How do you get a small protein to grip a surface where long, flexible arginines are interspersed with an acid and a few hydrophobic side chains? Burying a charge costs water that has to be replaced by a suitable partner, while covering the nonpolar parts takes a close fit. That is the problem at this site on a bacterial IS200/IS605 family transposase, and the binder is a 115-residue nanobody.

Target sequence: MSEYRRSAHTLYSLHYHFVCITKYRKPVLRGDVATEVRDLVREICRTQDIEILKWHVRLDHVHLLLSVPPHLAPSRVMQAIKGKTSHHLLMDRRKLREAFWGRHLWARGYFVSTSGNVTDDVIAEYIRLQGQDDEQFRVSD

Starting nanobody: QVQLVESGGGLVQAGGSLRLSCAASGFTFSSSDTAWYRQAPGKEREWVAAILGPDGLLKYADSVKGRFTISRDNAKNTVYLQMNSLKPEDTAVYYCYVFKSDEYWGQGTQVTVSA

In silico complex, binder last:
């Protein structure tokens, strides 16, 4: 019994892989931006009793492995993370805000899986499919 | 341990071309995020081009799109920036950048484009 957690009447082990991508795959998640993303994710997880098992911040996406309490839907977790990070990052960073027309840091949607084996190939395929959708909307003028 | 060495900079006339190279040791470029940045005197360092790690997507800043091409030769563990149709505004120190677990920067190579 490796990673079970307990609440009042529940013994659980709910591990989710999440991936979300910057809008247009802009390579902005570096330096101070990446540091603030990590700090905000850490605070959100702490306040909601979510445990961060692993995470990777790349220039254009974030991959999180989270242990989530049963009362939190995956969509609520991602809404909190994407919403709060987008708001705080764009509030104080004019050049970042201009790059996204003052709207949203993250592309619509997210990847979620409870699989124990989310490989780089799986992540790359999700990101590729998301890029195709963006390209269709930005099709040659 | 990780070392990035840029080369290929120099002086060139407007309209000319240069090819920058970034050779890595202690590190392999495959699946990493790699990029070129530049910094003109008195200006902030700015992103120029990138190869995004998971799927190898190529991204370019609007100011260089159509003129510059980023590429990678995994056998030589080297990233290139082919710069065509150079303008005086492209004058800057160009830096190789890699991110995997940490950020790594080269020392930079000077590109000067005369009118």
């Amino acid at each position: 019994m490796s990673e079970y957690r307990r609440s009042a009447h529940t013994l659980y082990s709910l591990h989710y892989h999440f991936v979300c991508i910057t809008k247009y795959r802009k390579p902005v998640l570096r330096g101070d931006v990446a540091t603030e993303v990590r700090d905000l994710v850490r605070e959100i997880c702490r306040t909601q009793d979510i445990e961060i098992l692993k995470w990777h911040v790349r220039l254009d996406h974030v991959h999180l492995l989270l242990s989530v309490p049963p009362h939190l839907a995956p969509s609520r977790v991602m809404q909190a993370i994407k919403g709060k990070t987008s708001h705080h990052l764009l509030m104080d960073r004019r050049k970042l805000r201009e790059a996204f027309w003052g709207r949203h840091l993250w592309a619509r949607g997210y990847f979620v899986s409870t699989s124990g084996n989310v490989t780089d190939d799986v992540i790359a395929e999700y990101i590729r499919l998301q890029g195709q959708d963006d390209e269709q909307f930005r099709v040659s003028d | 341990q990780v070392q990035l060495v840029e080369s290929g900079g120099g002086l060139v006339q407007a309209g000319g071309s240069l090819r920058l190279s970034c050779a890595a040791s202690g590190f392999t470029f495959s699946s990493s995020d790699t990029a070129w940045y530049r910094q003109a005197p008195g200006k902030e360092r700015e992103w120029v081009a990138a190869i995004l790690g998971p799927d190898g997507l190529l991204k370019y800043a609007d100011s260089v799109k159509g003129r510059f091409t980023i590429s990678r030769d995994n056998a030589k563990n080297t990233v290139y920036l082919q710069m065509n149709s150079l303008k005086p505004e492209d004058t800057a120190v160009y830096y190789c950048y890699v991110f995997k677990s940490d950020e790594y920067w080269g020392q930079g190579t000077q590109v000067t484009v005369s009118a």

Numbering runs sequentially along each chain and follows no antibody scheme. All structures here are computed, and the effects on binding are predicted from them, with nothing measured.

On the target, the site takes in loop residues Y24, R25, P27, R30, G31, L59 and D60, strand residues H56, V57, R58 and H61, and helix residues A124, I127 and R128. The nanobody meets it with all three CDRs and some framework. Each variant is built on the best design so far, the incumbent, and compared with it.

Our model estimates that D55->G diminishes binding. In the starting design, D55 in CDR2 forms a salt bridge with the target's R25. Glycine removes the carboxylate and makes the backbone more flexible, and the variant cannot be placed on the target with confidence. Losing the charge pair is a plausible cause, though there are no reliable new contacts to check that against. The starting design remains the incumbent.

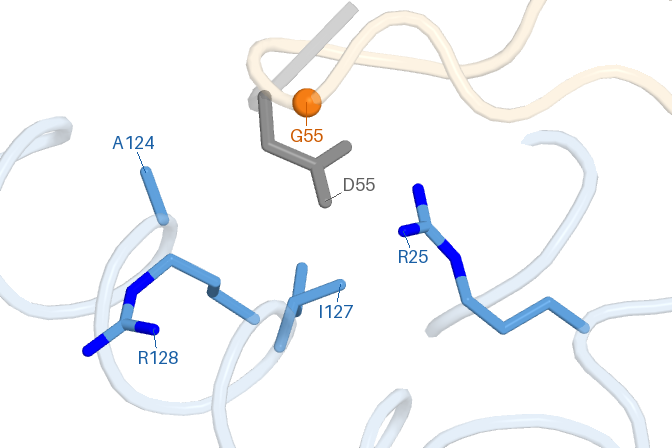
D55->G near target R25, A124, I127 and R128, with the old side chain gray, the new one orange and target residues blue. Each close-up shows one of several predicted models, with close polar atoms joined by dashes; only those that persist from model to model count as bonds in the text.

Provided T34->M is present, the binder's hold on the target is predicted to tighten. Neither threonine nor methionine at this CDR1 position keeps a steady contact with the target. The gain appears elsewhere, as the binder's F99 comes to rest against target V57. Position 34 usually points into a nanobody's core, so methionine may fill that space better and settle the nearby loops, but that is an inference. The mutation is carried forward.

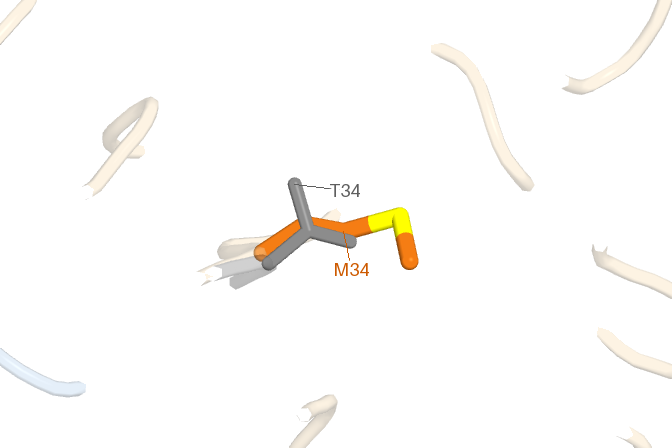
T34->M, with no target residue near enough to be drawn.

Here K59->Y is examined, and predicted binding is greatly diminished by it. In the incumbent, this CDR2 lysine hydrogen bonds to the backbone of target Y24 and forms a salt bridge with target E135. With tyrosine, no dependable pose emerges. A flexible chain ending in an ammonium group can serve both a backbone carbonyl and an acid, which a stiff, neutral ring probably cannot. K59 stays.

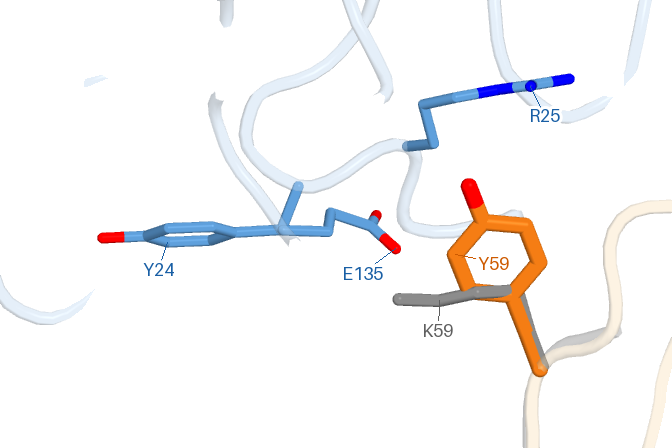
K59->Y laid onto the earlier design's pose, beside target Y24, R25 and E135.

L58->T, applied to this binder, yields a variant predicted to bind about as well as the incumbent. Neither side chain at this CDR2 position engages the target steadily. Elsewhere, the binder's Y37 gains a hydrogen bond to target R30 and its K59 leans on target R25, with no clear net benefit. The position seems to tolerate a smaller, more polar residue, and the incumbent keeps its leucine.

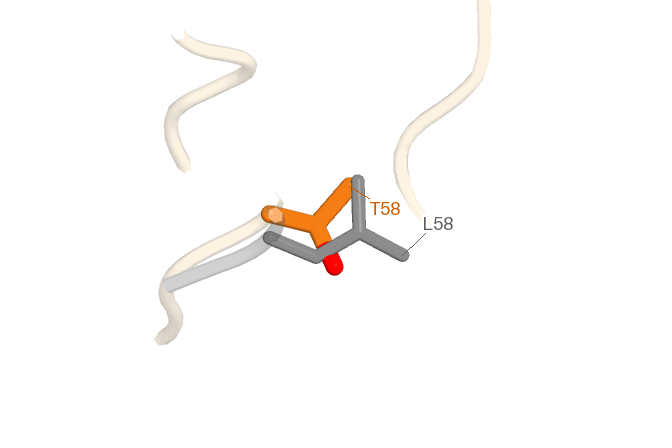
L58->T, which has no target residue close enough to show.

Now, when it comes to D33->Y, modelled binding gets much worse. D33 in CDR1 is a busy residue: it lies against target R58 and L59, forms a salt bridge with R58, and hydrogen bonds to the backbone of L59. It also sits close to target D60, a like charge. Tyrosine would remove that repulsion, but it gives up the salt bridge and puts a large ring where a compact carboxylate fits. The model finds no convincing way to dock it, and the mutation is dropped.

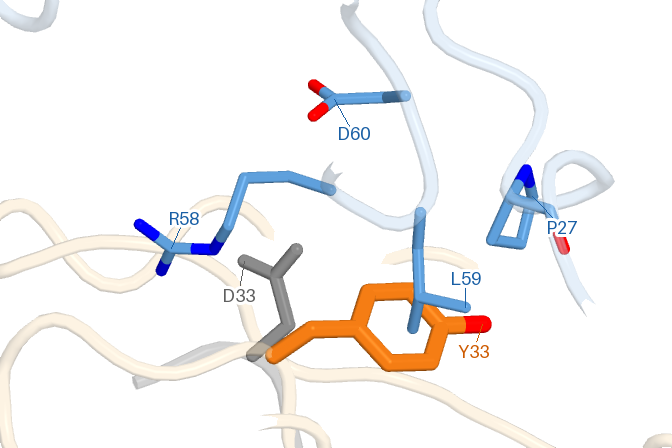
D33->Y overlaid on the earlier design's pose, with target P27, R58, L59 and D60.

D33->H, compared with the incumbent, is predicted to reduce affinity sharply. Histidine is smaller than tyrosine and can accept a hydrogen bond, yet this variant's placement is also uncertain. Neither ring offers a negative charge to target R58, and both are bulkier than aspartate. I read this as a spot where the charge pair and backbone hydrogen bond outweigh any penalty from target D60. D33 is retained.

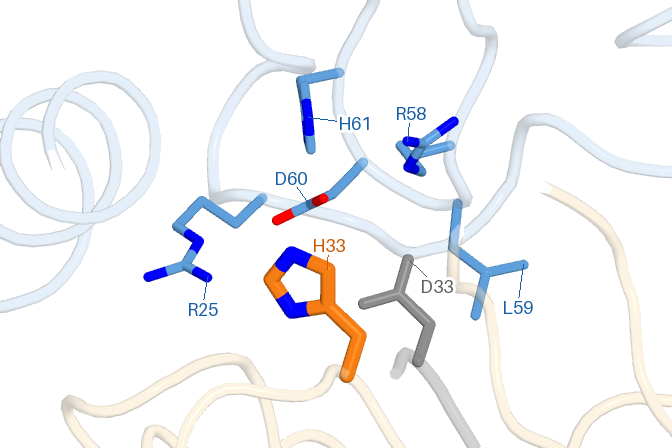
D33->H among target R25, R58, L59, D60 and H61.

Our model estimates that L57->Y leaves binding essentially unchanged. The CDR2 leucine rests against target R25, whose long side chain offers a useful nonpolar surface. Tyrosine preserves that contact and adds a hydrogen bond to target E135. An exposed hydrogen bond often earns little, because both partners are already well served by water, and that may be the case here. The incumbent stands.

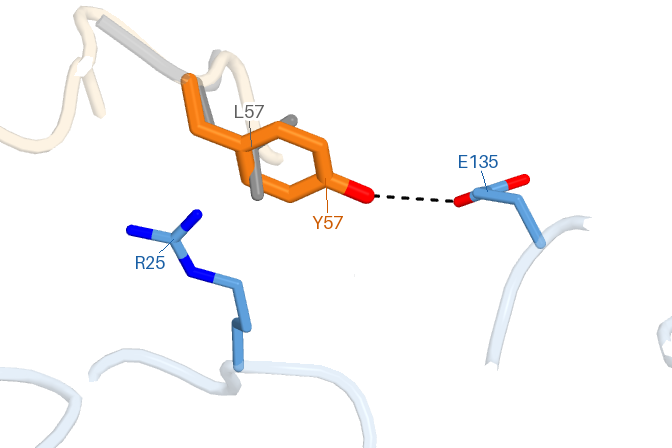
L57->Y next to target R25 and E135.

Provided P54->T is present, the computed hold on the target tightens. In the incumbent, this CDR2 proline sits against A124 on the target's helix, and threonine does the same, so the contacts do not explain the gain. Threonine frees the backbone from proline's ring and restores an amide hydrogen, which might let the loop adopt a more comfortable shape. This variant becomes the incumbent, carrying M34 and T54.

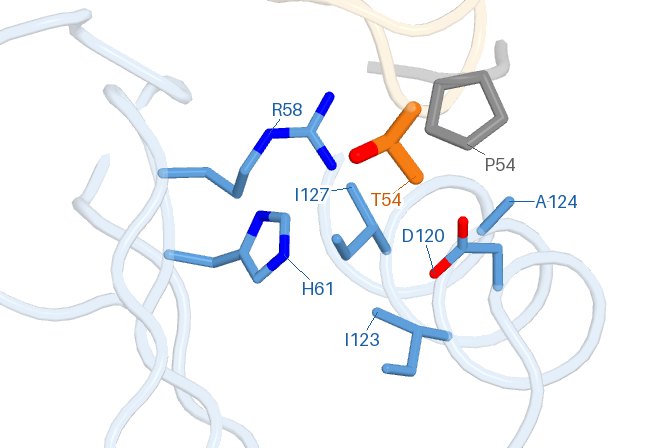
P54->T with target R58, H61, D120, I123, A124 and I127.

Here Y97->Q is examined, and predicted binding is more or less unaffected by it. The tyrosine, at the base of CDR3, covers target L59, whereas glutamine makes no lasting contact. Other binder residues adjust: F99 picks up L59, T54 reaches target I127, and Y37 hydrogen bonds to target R30, while E103 loses its salt bridge with R30. These changes may roughly cancel, with F99 standing in for the missing ring. Y97 remains in the incumbent.

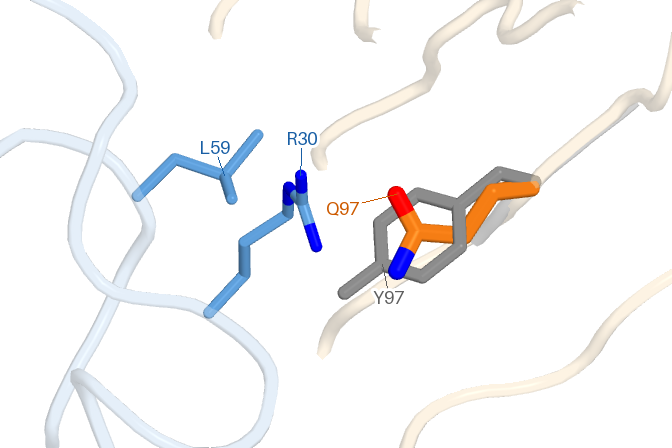
Y97->Q beside target R30 and L59.

F99->G, applied to this binder, yields a tighter predicted binder. The CDR3 phenylalanine lies against target V57, while glycine only grazes target R58. In exchange, the binder's T54 settles against target I127 and its framework W105 against target R30. The binder's D33 stops packing on R58, though it keeps the salt bridge, and E103 gives up its salt bridge to R30. Perhaps removing the ring, or loosening the backbone, lets the rest of the surface seat better. G99 joins M34 and T54 in the incumbent.

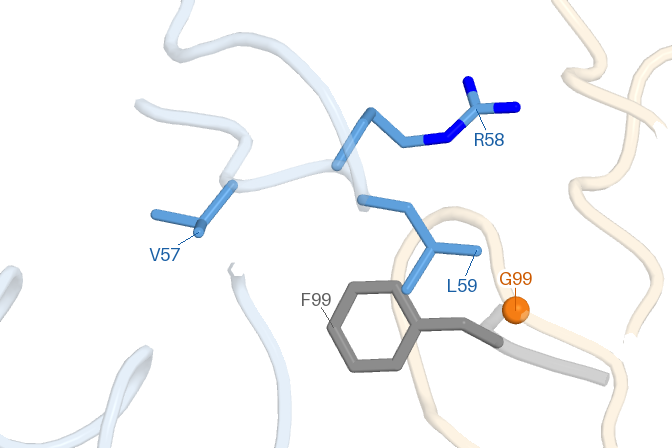
F99->G near target V57, R58 and L59.

Now, when it comes to D55->Y, predicted binding gets far worse. The incumbent still pairs this aspartate with target R25. An aromatic ring can stack on an arginine in principle, but no reliable bound arrangement turns up for this variant. As with glycine, the negative charge is gone, and adding bulk does not appear to make up for it. The mutation is discarded.

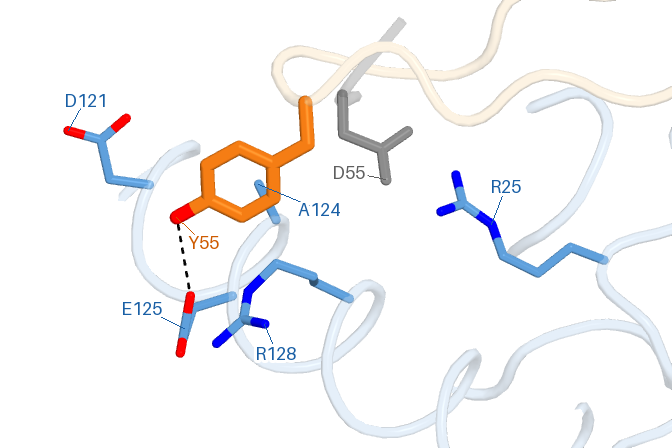
D55->Y with target R25, D121, A124, E125 and R128.

E103->N, compared with the incumbent, is predicted to reduce affinity by a wide margin. The CDR3 glutamate hydrogen bonds to the backbone of target G31. Asparagine keeps that bond, presses against G31 and adds hydrogen bonds to target T35 and R38. Elsewhere, the binder's D33 packs on target R58, W47 on target R30, and Y97 bonds to the G31 backbone. However, the binder's L52 comes off target R25 and W105 comes off R30. The binder may be shifting into a poorer fit, and losing an acid near arginines could also hurt. The new contacts do not compensate, so E103 stays.

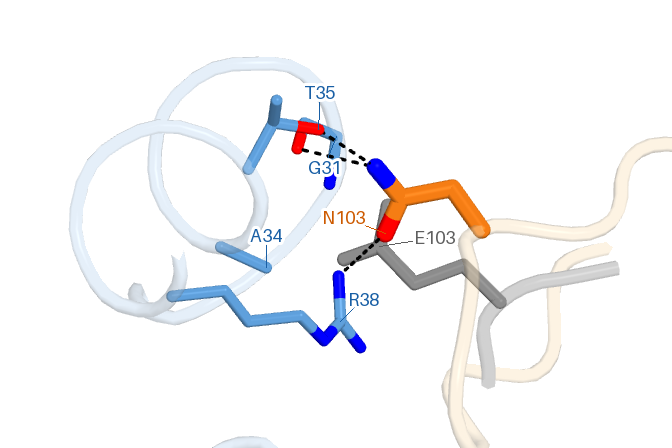
E103->N with the old binder laid onto the new pose, showing target G31, A34, T35 and R38.

Our model estimates that G53->R diminishes binding. This CDR2 glycine only brushes target R58. Arginine reaches a salt bridge with target D120, but it also lies against R58, putting positive charges side by side. The binder's T54 gains a hydrogen bond to target R25 and contact with I123, and the backbone of its K100 bonds to R58. Meanwhile, R58 loses both its hydrogen bond to the binder's S31 backbone and its salt bridge with D33. Disturbing that network probably costs more than the new pairing returns, and G53 is kept.

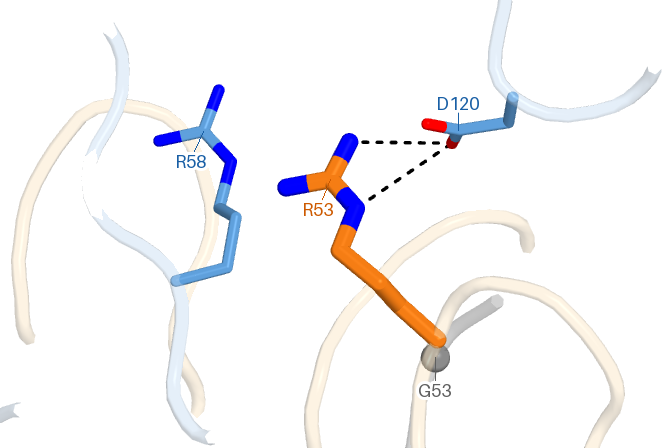
G53->R alongside target R58 and D120.

Provided D55->E is present, the binder's hold is expected to loosen substantially. Glutamate preserves the salt bridge with target R25, and the binder's E103 regains packing and a salt bridge with target R30. But the neighbouring binder residue, T54, loses contact with target A124 and I127. The extra methylene may force CDR2 away from the helix to keep the charges paired. Charge alone is apparently not enough, and the incumbent is unchanged.

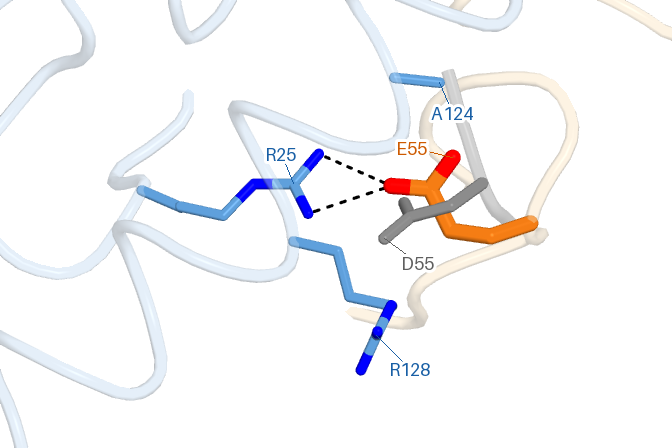
D55->E near target R25, A124 and R128.

Here L52->G is examined, and computed binding is severely diminished by it. This CDR2 leucine nestles against target R25, L59 and D60, bridging two loops of the site. Without it, the model cannot settle on a pose. Glycine likely leaves a gap there, and it creates a run of two glycines that may make CDR2 floppy. L52 stays.

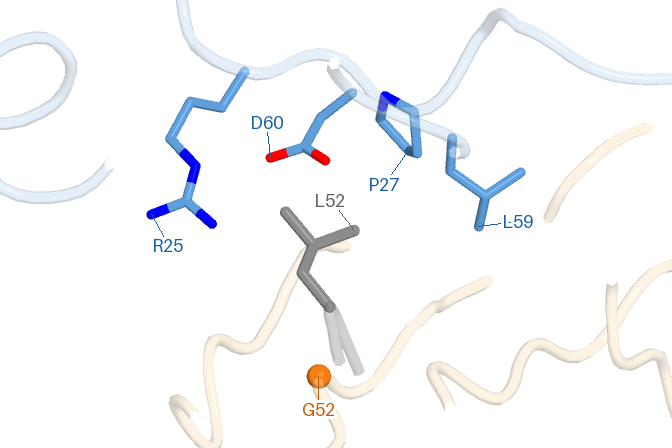
L52->G placed on the earlier design's pose, with target R25, P27, L59 and D60.

D55->N, applied to this binder, yields a much looser predicted binder. Asparagine has nearly aspartate's shape but cannot form its salt bridge with target R25, and the variant has no trustworthy docked position. Taken with glycine, tyrosine and glutamate, this suggests that the position needs both the negative charge and aspartate's short reach. The mutation is not adopted.

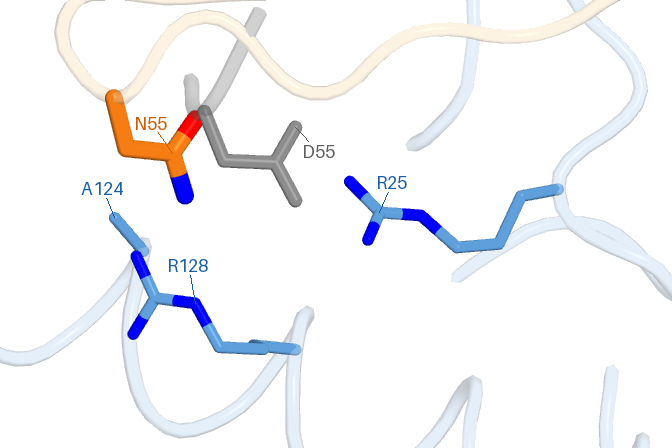
D55->N beside target R25, A124 and R128.

The best design overall carries T34->M, P54->T and F99->G. It is predicted to bind far better than the start, with moderate confidence in its modelled interface.

Final nanobody: QVQLVESGGGLVQAGGSLRLSCAASGFTFSSSDMAWYRQAPGKEREWVAAILGTDGLLKYADSVKGRFTISRDNAKNTVYLQMNSLKPEDTAVYYCYVGKSDEYWGQGTQVTVSA

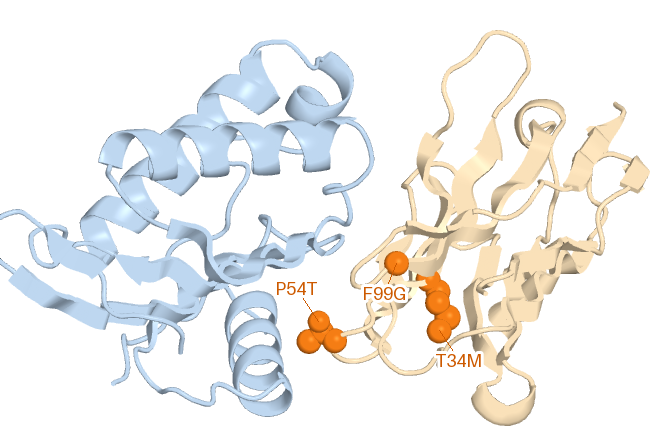
The whole final complex, with the target pale blue, the binder pale orange and side chains that differ from the start as orange spheres.

So what does this target want? The predictions favor short acids at binder positions 33 and 55, paired with target R58 and R25, with hydrophobic L52 covering target R25, L59 and D60. They favor lysine at 59, bonded to the target's Y24 backbone, and glutamate at 103 by target G31. In the final model, framework Y37 and W105 lie on target R30 and W47 on P27, though those binder positions are untested.

Around these anchors, the predictions favor methionine at binder position 34, threonine at 54 against the target helix, and glycine at 53 and 99. Positions 57, 58 and 97 each tolerate the one substitution tried. The things to avoid are rings at 33 or 59, a neutral or longer residue at 55, stripping the side chain from 52, and a positive charge crowding target R58. Be wary, too, of any new polar contact that comes at the expense of the packing or charge pairs already in place.